An acidic surface with an exposed β-strand edge poses a threefold chemical problem: backbone groups need hydrogen-bond partners, nearby aromatic rings offer nonpolar surface to cover, and carboxylates are costly to take out of water. The site considered here, on a DUF1292 domain-containing protein from Paenibacillus, had all three features, and the design set against it was a 73-residue minibinder. All structures and changes in binding came from computation, not measurement.

Target sequence: MSVVVTEAAMRRDEEGNYVGRTVFSLEGHAASYEITFFSKKGKEWDYSLSFAGESGSEEQFLELDSRLEEDDDLFDQLLDAALDAEG

Starting binder: SFYLYIEFRIPLPNGGVLIYPVIVRVREPDDEDDDEEDEEERRRRMEERLRAFLPIVLPMVMEKLARLAAAAQ

Structure prediction before any mutation:
């Protein structure tokens, strides 16, 4: 499955938390996605997954979330895109 | 891991409904500590992380929903 990252950013908020954002598309998926990363110390990462724009297939959305939990390489690729974008 | 599936449903002026799902996932903490951490303490830490994360996620979602609703006009 091919992943194309179209936007990526990482920032620190006033409290020093890491807030990351990766917008991406997947081959064969109807819509693009946005994942928002959160970490207090930069070691343990939480995320929020949503469509980047209009909603696409709920089935594909749930499949993506399941894959994020099973495929550390995919998760790390998306997180690294955000981390690499930190200015 | 702590998992929330939230489905936002926004009625549109034309009678349609904008449906926008969001998943929020707090990943399991690194269990490096040999201290006697039990399930309740782990759950409290995960809930604390969620409490810190949601105020960031919700405004972002609300703003996106507003833009999507306007575009649907």
């Amino acid at each position: 499955m091919s992943v194309v990252v179209t936007e990526a950013a990482m920032r620190r908020d006033e409290e020093g938390n890491y807030v990351g954002r990766t917008v991406f598309s997947l081959e064969g998926h109807a819509a693009s996605y946005e994942i928002t990363f959160f970490s207090k110390k930069g070691k343990e990462w939480d995320y929020s997954l949503s469509f980047a724009g209009e909603s696409g297939s709920e089935e594909q959305f749930l499949e993506l979330d399941s894959r994020l939990e099973e495929d550390d390489d995919l998760f790390d690729q998306l997180l690294d895109a955000a981390l690499d974008a930190e200015g | 891991s702590f998992y929330l599936y939230i489905e936002f449903r926004i009625p549109l002026p034309n009678g349609g409904v904008l449906i926008y799902p969001v998943i929020v996932r707090v990943r399991e903490p690194d269990d490096e500590d040999d201290d006697e951490e039990d399930e309740e303490e782990r759950r409290r830490r995960m809930e604390e992380r969620l409490r810190a994360f949601l105020p960031i996620v919700l405004p972002m979602v609300m703003e996106k929903l507003a833009r999507l609703a306007a575009a649907a006009q």

In the starting model, the binder's second strand paired with the target's strand edge, binder Ile23 opposite target Leu49 and binder Arg25 opposite target Tyr47. The binder's helix lay across target Val19, Thr36 and Phe38, while its first strand approached target Glu58 and Phe61. Each round mutated the best binder so far, called the reference.

## Round 1: V26Y/R27I

The V26Y/R27I variant was predicted to bind less avidly than the reference. On the binder's second strand, Tyr26 rested against target Asp46 as valine had. In the following loop, Ile27 met target Trp45 but gave up arginine's salt bridge to target Glu69 and its contact with Phe75. Losing a positive charge beside an acidic helix was a plausible cause, although neither mutation was tested alone.

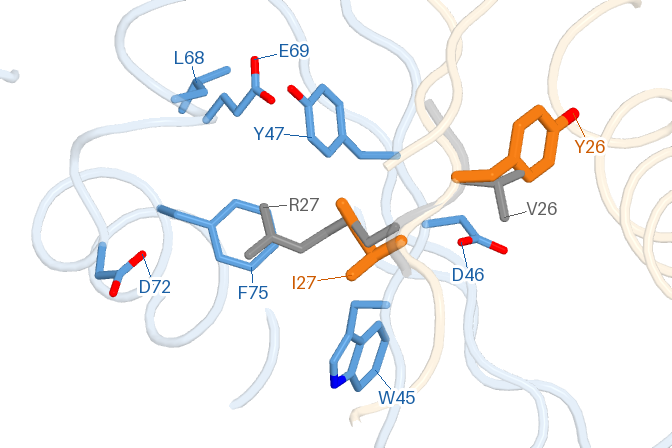
V26Y/R27I near target Trp45, Asp46, Glu69 and Phe75, with old side chains gray, new ones orange and target residues blue. Throughout, dashed lines are the polar contacts of just the one model drawn; the text follows the consensus of the predictions, so the two can differ.

## Round 2: Y5L/D30P/L68I

By the model's reckoning, Y5L/D30P/L68I bound about as well as the reference, which stayed in place. On the binder's first strand, Tyr5 had hydrogen-bonded to target Glu58 and touched Phe61 and Leu62; leucine only grazed Phe61. Binder Pro30 lost a loop backbone bond to target Glu44, and helical Ile68 kept target Gly53 but not Glu54. These contacts seemed dispensable in this combination.

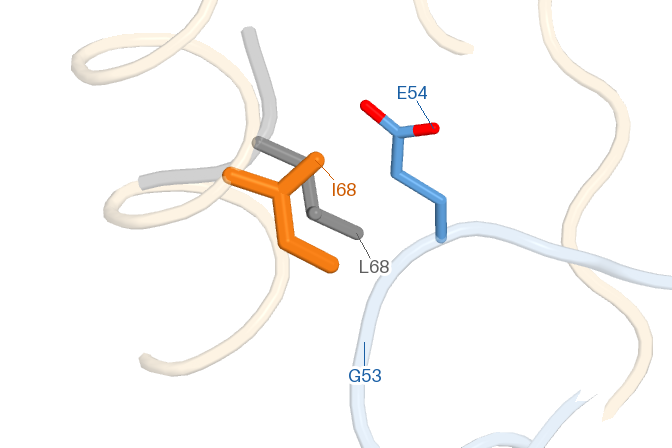
L68I beside target Gly53 and Glu54.

## Round 3: L18M/P29R/I56V

When evaluated, L18M/P29R/I56V helped predicted binding, and all three mutations were carried forward. Neither Met18 on the binder's second strand nor Arg29 in its loop held a steady contact, though Pro29 had touched target Glu44. On the binder's helix, Val56 covered target Val19 and Phe38 as isoleucine had, and neighbouring Val57 gained target Thr36. The smaller side chain may have let the helix settle better, but the contacts did not establish this.

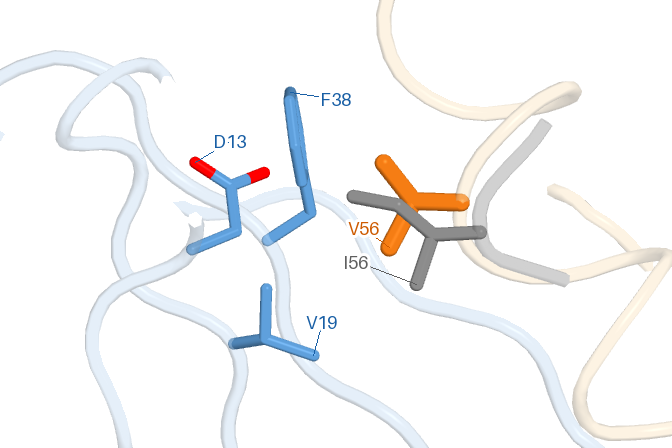
I56V beside target Asp13, Val19 and Phe38.

## Round 4: I23H/R27K

As a result of I23H/R27K, computed affinity was lost. Binder Arg27 now formed a salt bridge with target Asp72 in the reference, and lysine preserved it. Binder His23 stayed against target Phe61 and added a hydrogen bond to Asp65, but lost a backbone bond to target Ser48. Binder Glu32 also came near the like-charged target Glu44. Either difference could have contributed.

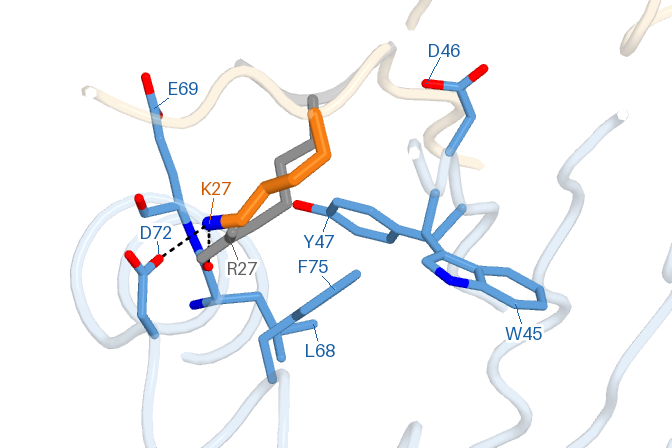
R27K among target Tyr47, Glu69, Asp72 and Phe75.

## Round 5: R25K/V56L/K64W

Think of R25K/V56L/K64W as a large downgrade to predicted binding. In the reference, binder Arg25 had paired with target Asp65 and Glu69, and binder Val56 had covered target Val19 and Phe38. Further along the helix, Lys64 had bonded to target Glu34, Ser50 and the Phe51 backbone. The variant could not be placed reliably on the target, so there were no new contacts to interpret.

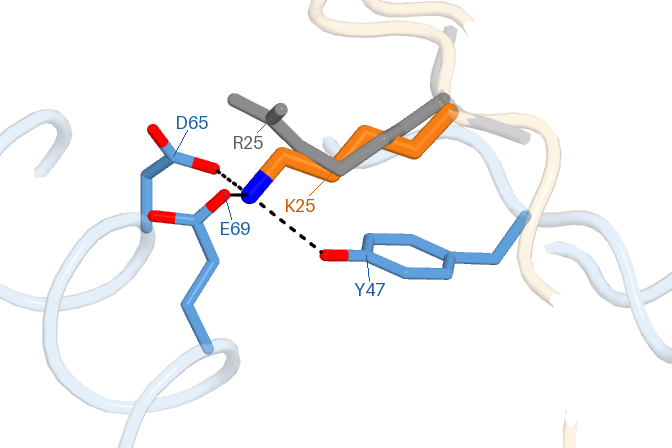
R25K with target Tyr47, Asp65 and Glu69.

## Round 6: I23G/M60Q/K64H

The I23G/M60Q/K64H variant was expected to bind less tightly than the reference. Binder Gly23 maintained the strand pairing but had no side chain to lay against target Phe61 and Asp65. On the helix, Gln60 traded methionine's contacts with target Val19 and Thr36 for a hydrogen bond to Thr36. Binder His64 met target Gly53 in place of lysine's polar partners. Reduced nonpolar burial and the missing salt bridge were both reasonable suspects.

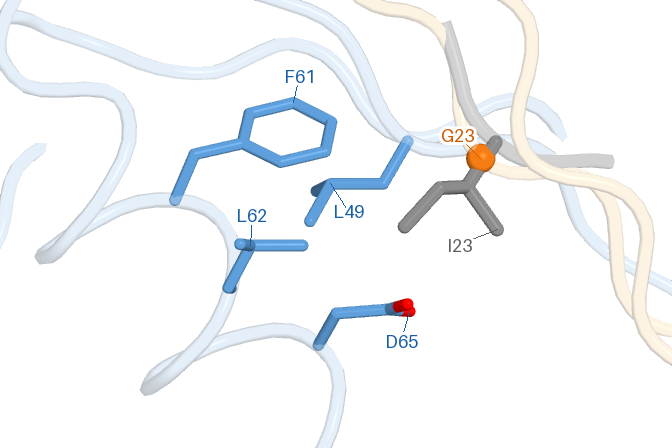
I23G near target Leu49, Phe61, Leu62 and Asp65.

## Round 7: E7R/L68I

The model rated E7R/L68I a stronger binder than the reference, and it became the new reference. On the binder's first strand, Glu7 had sat close to target Glu58, and arginine turned that repulsion into a salt bridge. Binder Ile68 touched target Gly53 as leucine had, while binder Met18 gained contact with target Glu54 and Ser55. Relief of the repulsion was an attractive explanation, though E7R was not isolated.

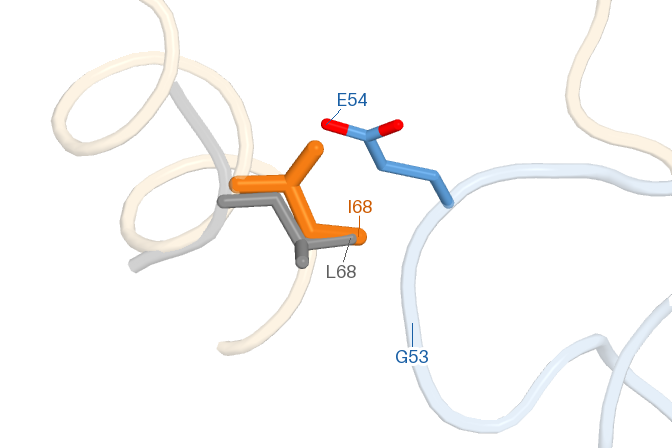
L68I next to target Gly53 and Glu54.

## Round 8: R7N/I23Q

On evaluation, R7N/I23Q neither helped nor hurt modelled binding, and it was not kept. Binder Asn7 only brushed target Glu58, so the salt bridge disappeared. Binder Gln23 retained isoleucine's contacts and added a hydrogen bond to target Asp65. Perhaps the two changes offset each other, or perhaps position 7 mainly needed to be free of negative charge.

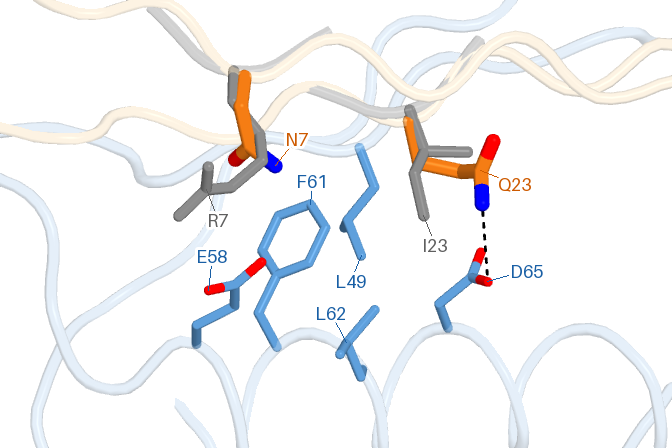
R7N/I23Q with target Leu49, Glu58, Phe61 and Asp65.

## Round 9: I23W/V26H

With I23W/V26H, a great deal of predicted affinity was lost. Binder Trp23 kept isoleucine's contacts, reached target Leu62 and hydrogen-bonded to Asp65, while binder His26 bonded to target Asp46 and touched Glu44. Nearby, however, binder Arg25 lost a hydrogen bond to target Tyr47, and the backbone of binder Arg27 switched from target Asp46 to Trp45. The bulkier rings may have distorted the paired strand even as they added contacts.

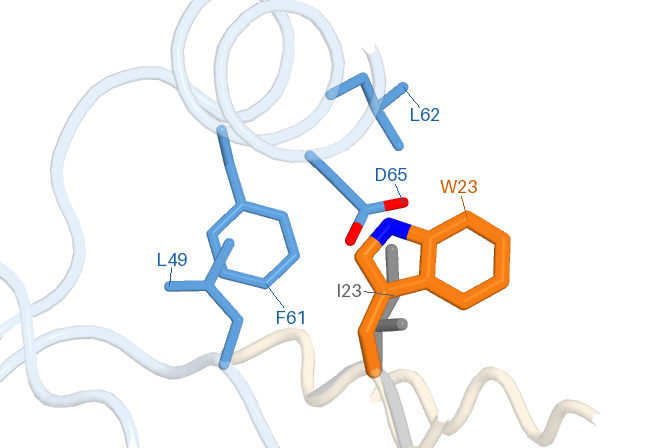
I23W among target Leu49, Phe61, Leu62 and Asp65.

## Round 10: P21A/F53W

P21A/F53W amounted to a severe downgrade in computed binding. On the binder's second strand, Pro21 had touched target Phe51 and Phe61, whereas alanine reached only Phe61. On the helix, Trp53 kept most of phenylalanine's partners and bonded to the target's Tyr47 backbone, but lost Asp46. Binder Ile23 also lost its backbone bond to target Ser48, suggesting a disturbance beyond the mutated sites.

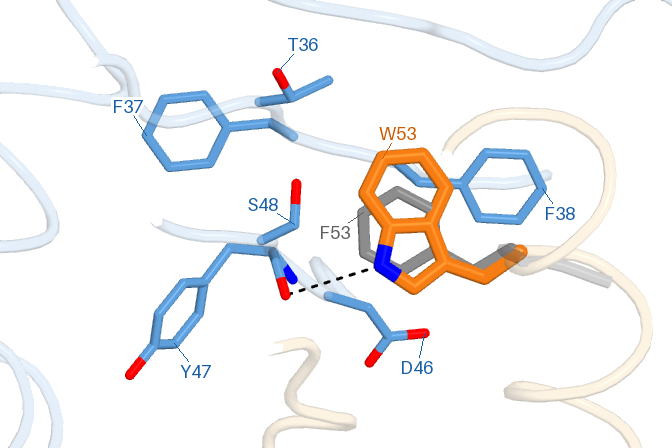
F53W near target Thr36, Phe38, Asp46, Tyr47 and Ser48.

## Round 11: Y20L/D33A/A52E

The Y20L/D33A/A52E variant was predicted to hold the target less firmly than the reference did. On the binder's second strand, Leu20 still touched target Phe51 but lacked tyrosine's hydrogen bond to that residue's backbone and its contact with Ser50. Binder loop position 33 had no stable partner before or after. Helical Glu52 kept target Phe38 and added Lys40. The missing tyrosine interactions offered the simplest explanation.

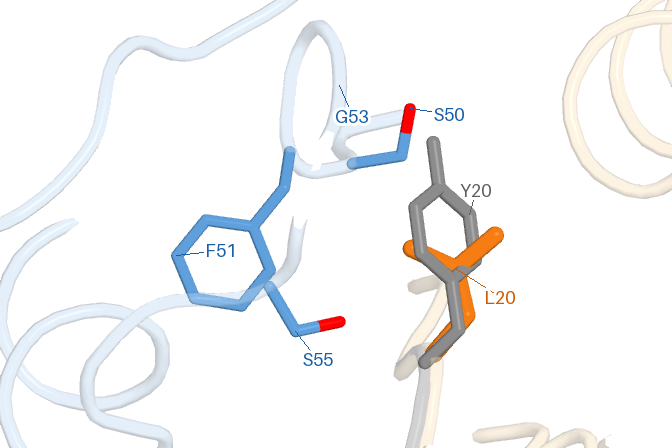
Y20L beside target Ser50, Phe51, Gly53 and Ser55.

## Round 12: R25F/R27W/F53L

By the model's estimate, R25F/R27W/F53L was a far weaker binder than the reference. The new rings at binder positions 25 and 27 lay against target Tyr47 and Glu69, but could not replace the arginines' salt bridges to target Asp65, Glu69 and Asp72. Binder Leu53 retained only target Phe38 from phenylalanine's broad footprint. Charge pairing and coverage fell together, so their costs could not be separated.

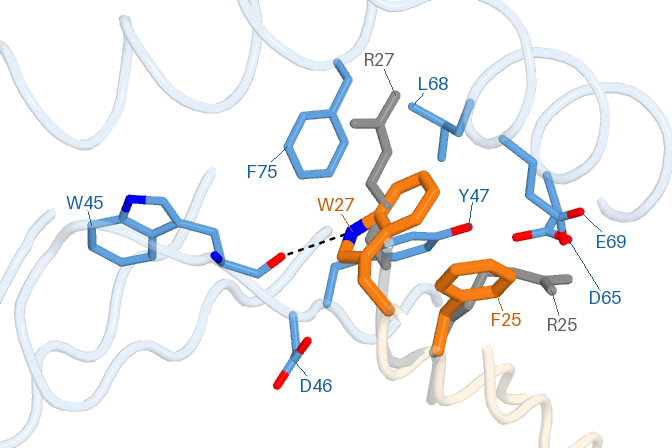
R25F/R27W among target Trp45, Tyr47, Asp65 and Glu69.

## Round 13: R25M/R49M

Binding was computed for R25M/R49M, and the pair hurt it. Binder Met25 preserved the backbone pairing with target Tyr47 but lost the salt bridges to Asp65 and Glu69. On the helix, Arg49 had paired with target Glu44 and Asp46, whereas methionine leaned on target Phe38 and Lys40. Long, flexible side chains without charge apparently did not suffice at both acidic patches at once.

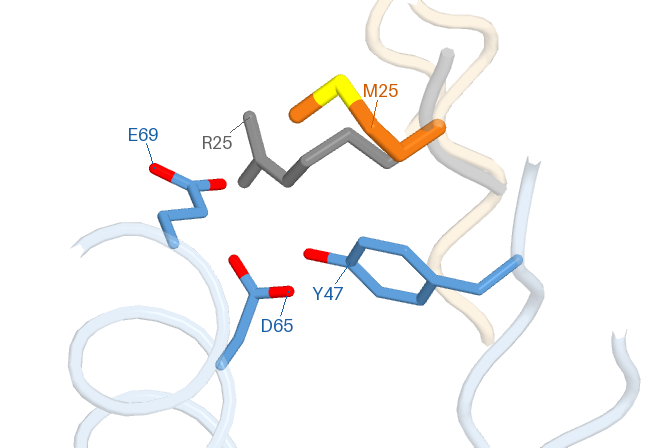
R25M near target Tyr47, Asp65 and Glu69.

## Round 14: I23T/A52R/F53I

Modelled affinity fell as a result of I23T/A52R/F53I. Binder Thr23 kept isoleucine's contacts and added a hydrogen bond to target Asp65. On the helix, Arg52 still touched target Phe38 but brought positive charge near target Lys40, and binder Ile53 lost target Thr36 and Ser48. Repulsion may have contributed, since even an acidic surface can have locally positive spots.

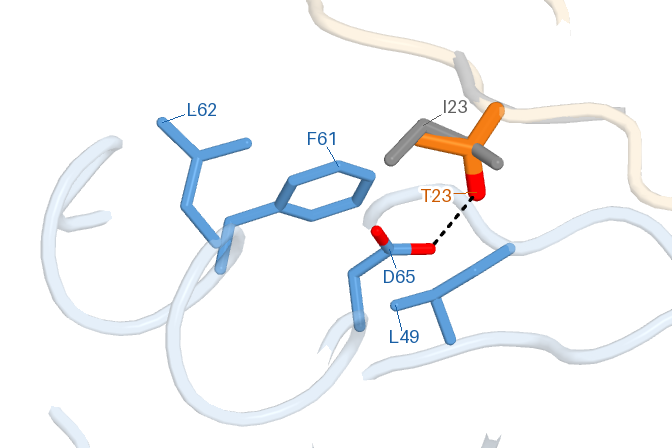
I23T with target Leu49, Phe61, Leu62 and Asp65.

## Round 15: R25V/R29H/F53N

Think of R25V/R29H/F53N as roughly neutral for predicted binding; the reference was retained. Binder Val25 kept the strand pairing but lost arginine's salt bridges, and binder Asn53 touched only target Phe38. In the loop, His29 gained a hydrogen bond to target Asp46 and firmer contact with Glu44, while binder Ile23 and Val57 settled against target Leu49 and Phe38, respectively. These gains may have compensated, but the contacts did not readily explain why so much loss was tolerated.

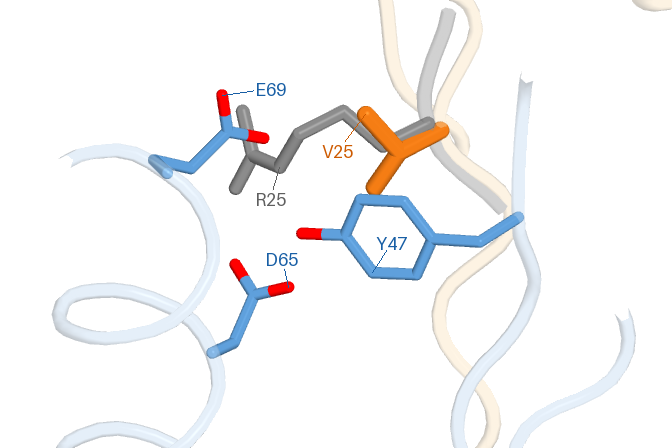
R25V beside target Tyr47, Asp65 and Glu69.

## Round 16: Y20N/R49Y

The Y20N/R49Y variant was expected to bind far less avidly than the reference. Binder Asn20 made only glancing contacts and lost the hydrogen bond to the target's Phe51 backbone. Binder Tyr49 rested on target Phe38, giving up arginine's salt bridges to Glu44 and Asp46. A new bridge between binder Glu48 and target Lys40 evidently did not make up the difference.

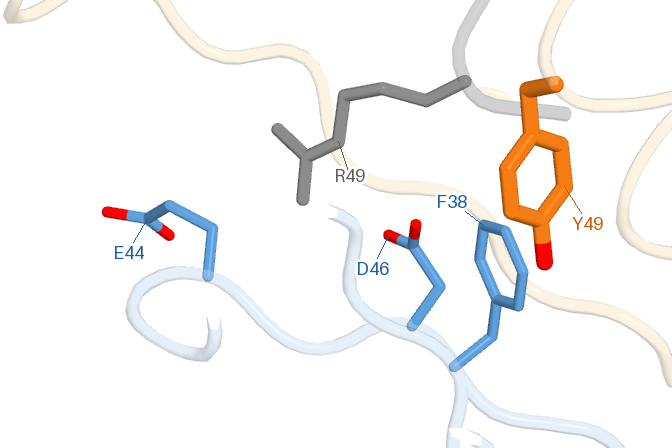
R49Y near target Phe38, Glu44 and Asp46.

## Round 17: P21I/V22I

The model judged P21I/V22I a weaker binder than the reference. Binder Ile21 kept proline's aromatic partners and added target Glu58, while its strand neighbour Ile22 skimmed the target just as valine had. Elsewhere, binder Tyr5, Met18 and Tyr20 lost contact with target Phe61, Glu54 and Ser50, respectively. The added bulk may have nudged these surrounding residues out of place.

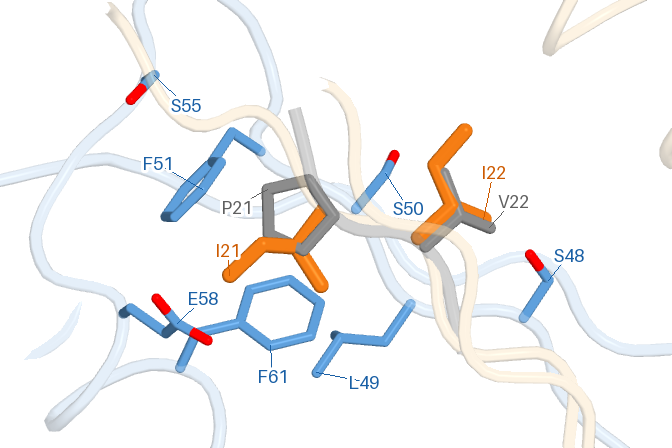
P21I/V22I among target Ser50, Phe51, Glu58 and Phe61.

## Round 18: Y20L/V56I

When evaluated, Y20L/V56I hurt predicted binding greatly. Binder Leu20 lost tyrosine's hydrogen bond and scarcely reached target Phe51 and Ser55. Binder Ile56 still covered target Val19 and Phe38, but binder Val57 lost target Thr36, reversing a gain from round 3. Y20L had done less harm with other partners in round 11, which hinted at a preference for valine at position 56 without proving it.

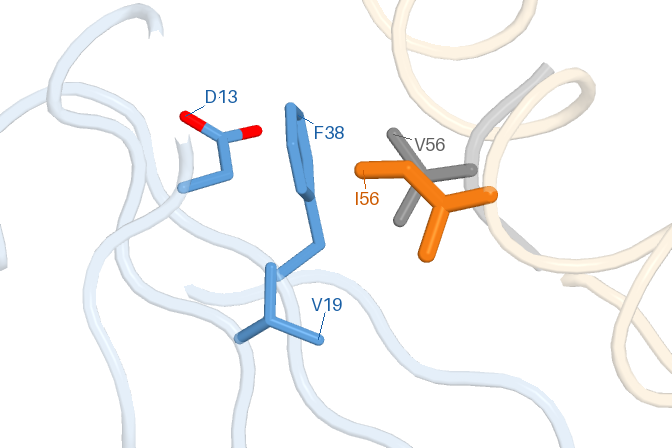
V56I beside target Asp13, Val19 and Phe38.

## What the target wants

The best design came from round 7 and carried E7R/L18M/P29R/I56V/L68I. It had a confidently modelled interface and was predicted to bind far better than the start.

Final binder: SFYLYIRFRIPLPNGGVMIYPVIVRVRERDDEDDDEEDEEERRRRMEERLRAFLPVVLPMVMEKLARIAAAAQ

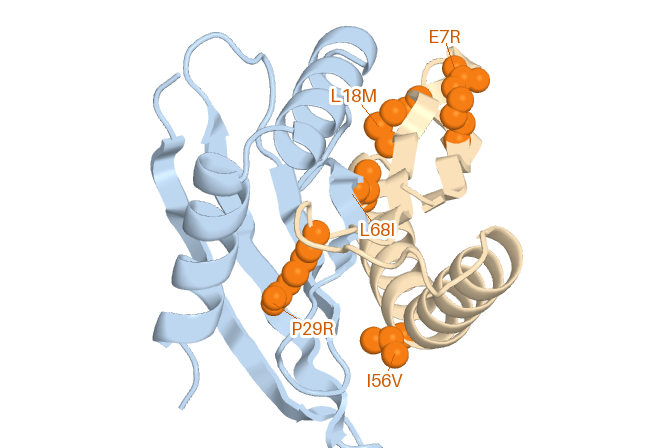
The whole final complex, with the target pale blue, the binder pale orange and side chains that differ from the start as orange spheres.

Because mutations always came in groups, the preferences at single positions remained inferences. The predictions favored a binder strand paired with target Tyr47 and Leu49. Along it, they favored Tyr20 to reach the target's Phe51 backbone, compact Pro21 against target Phe51 and Phe61, and a small residue such as valine at 26. Binder position 23 suited isoleucine and tolerated glutamine in one combination, whereas variants with glycine, threonine, histidine or tryptophan all fared worse.

Around that strand, the predictions favored charges matched to their local partners: binder Arg27 near target Asp72, binder Arg49 at target Glu44 and Asp46, binder Lys64 at target Glu34, and a positive or neutral residue at binder position 7 facing target Glu58. On the binder's helix, they favored a modest nonpolar side chain, Val56, over target Val19 and Phe38. Binder Arg25 and Phe53 made extensive contacts and most variants replacing them lost ground, but one replaced both without evident cost, so neither appeared indispensable.

The changes to avoid, by these predictions, were crowding the paired strand, shortening binder Tyr20, stripping several positive charges together, and placing like charges near target Glu58 or Lys40. An extra hydrogen bond or contact was not in itself a sign of a better design.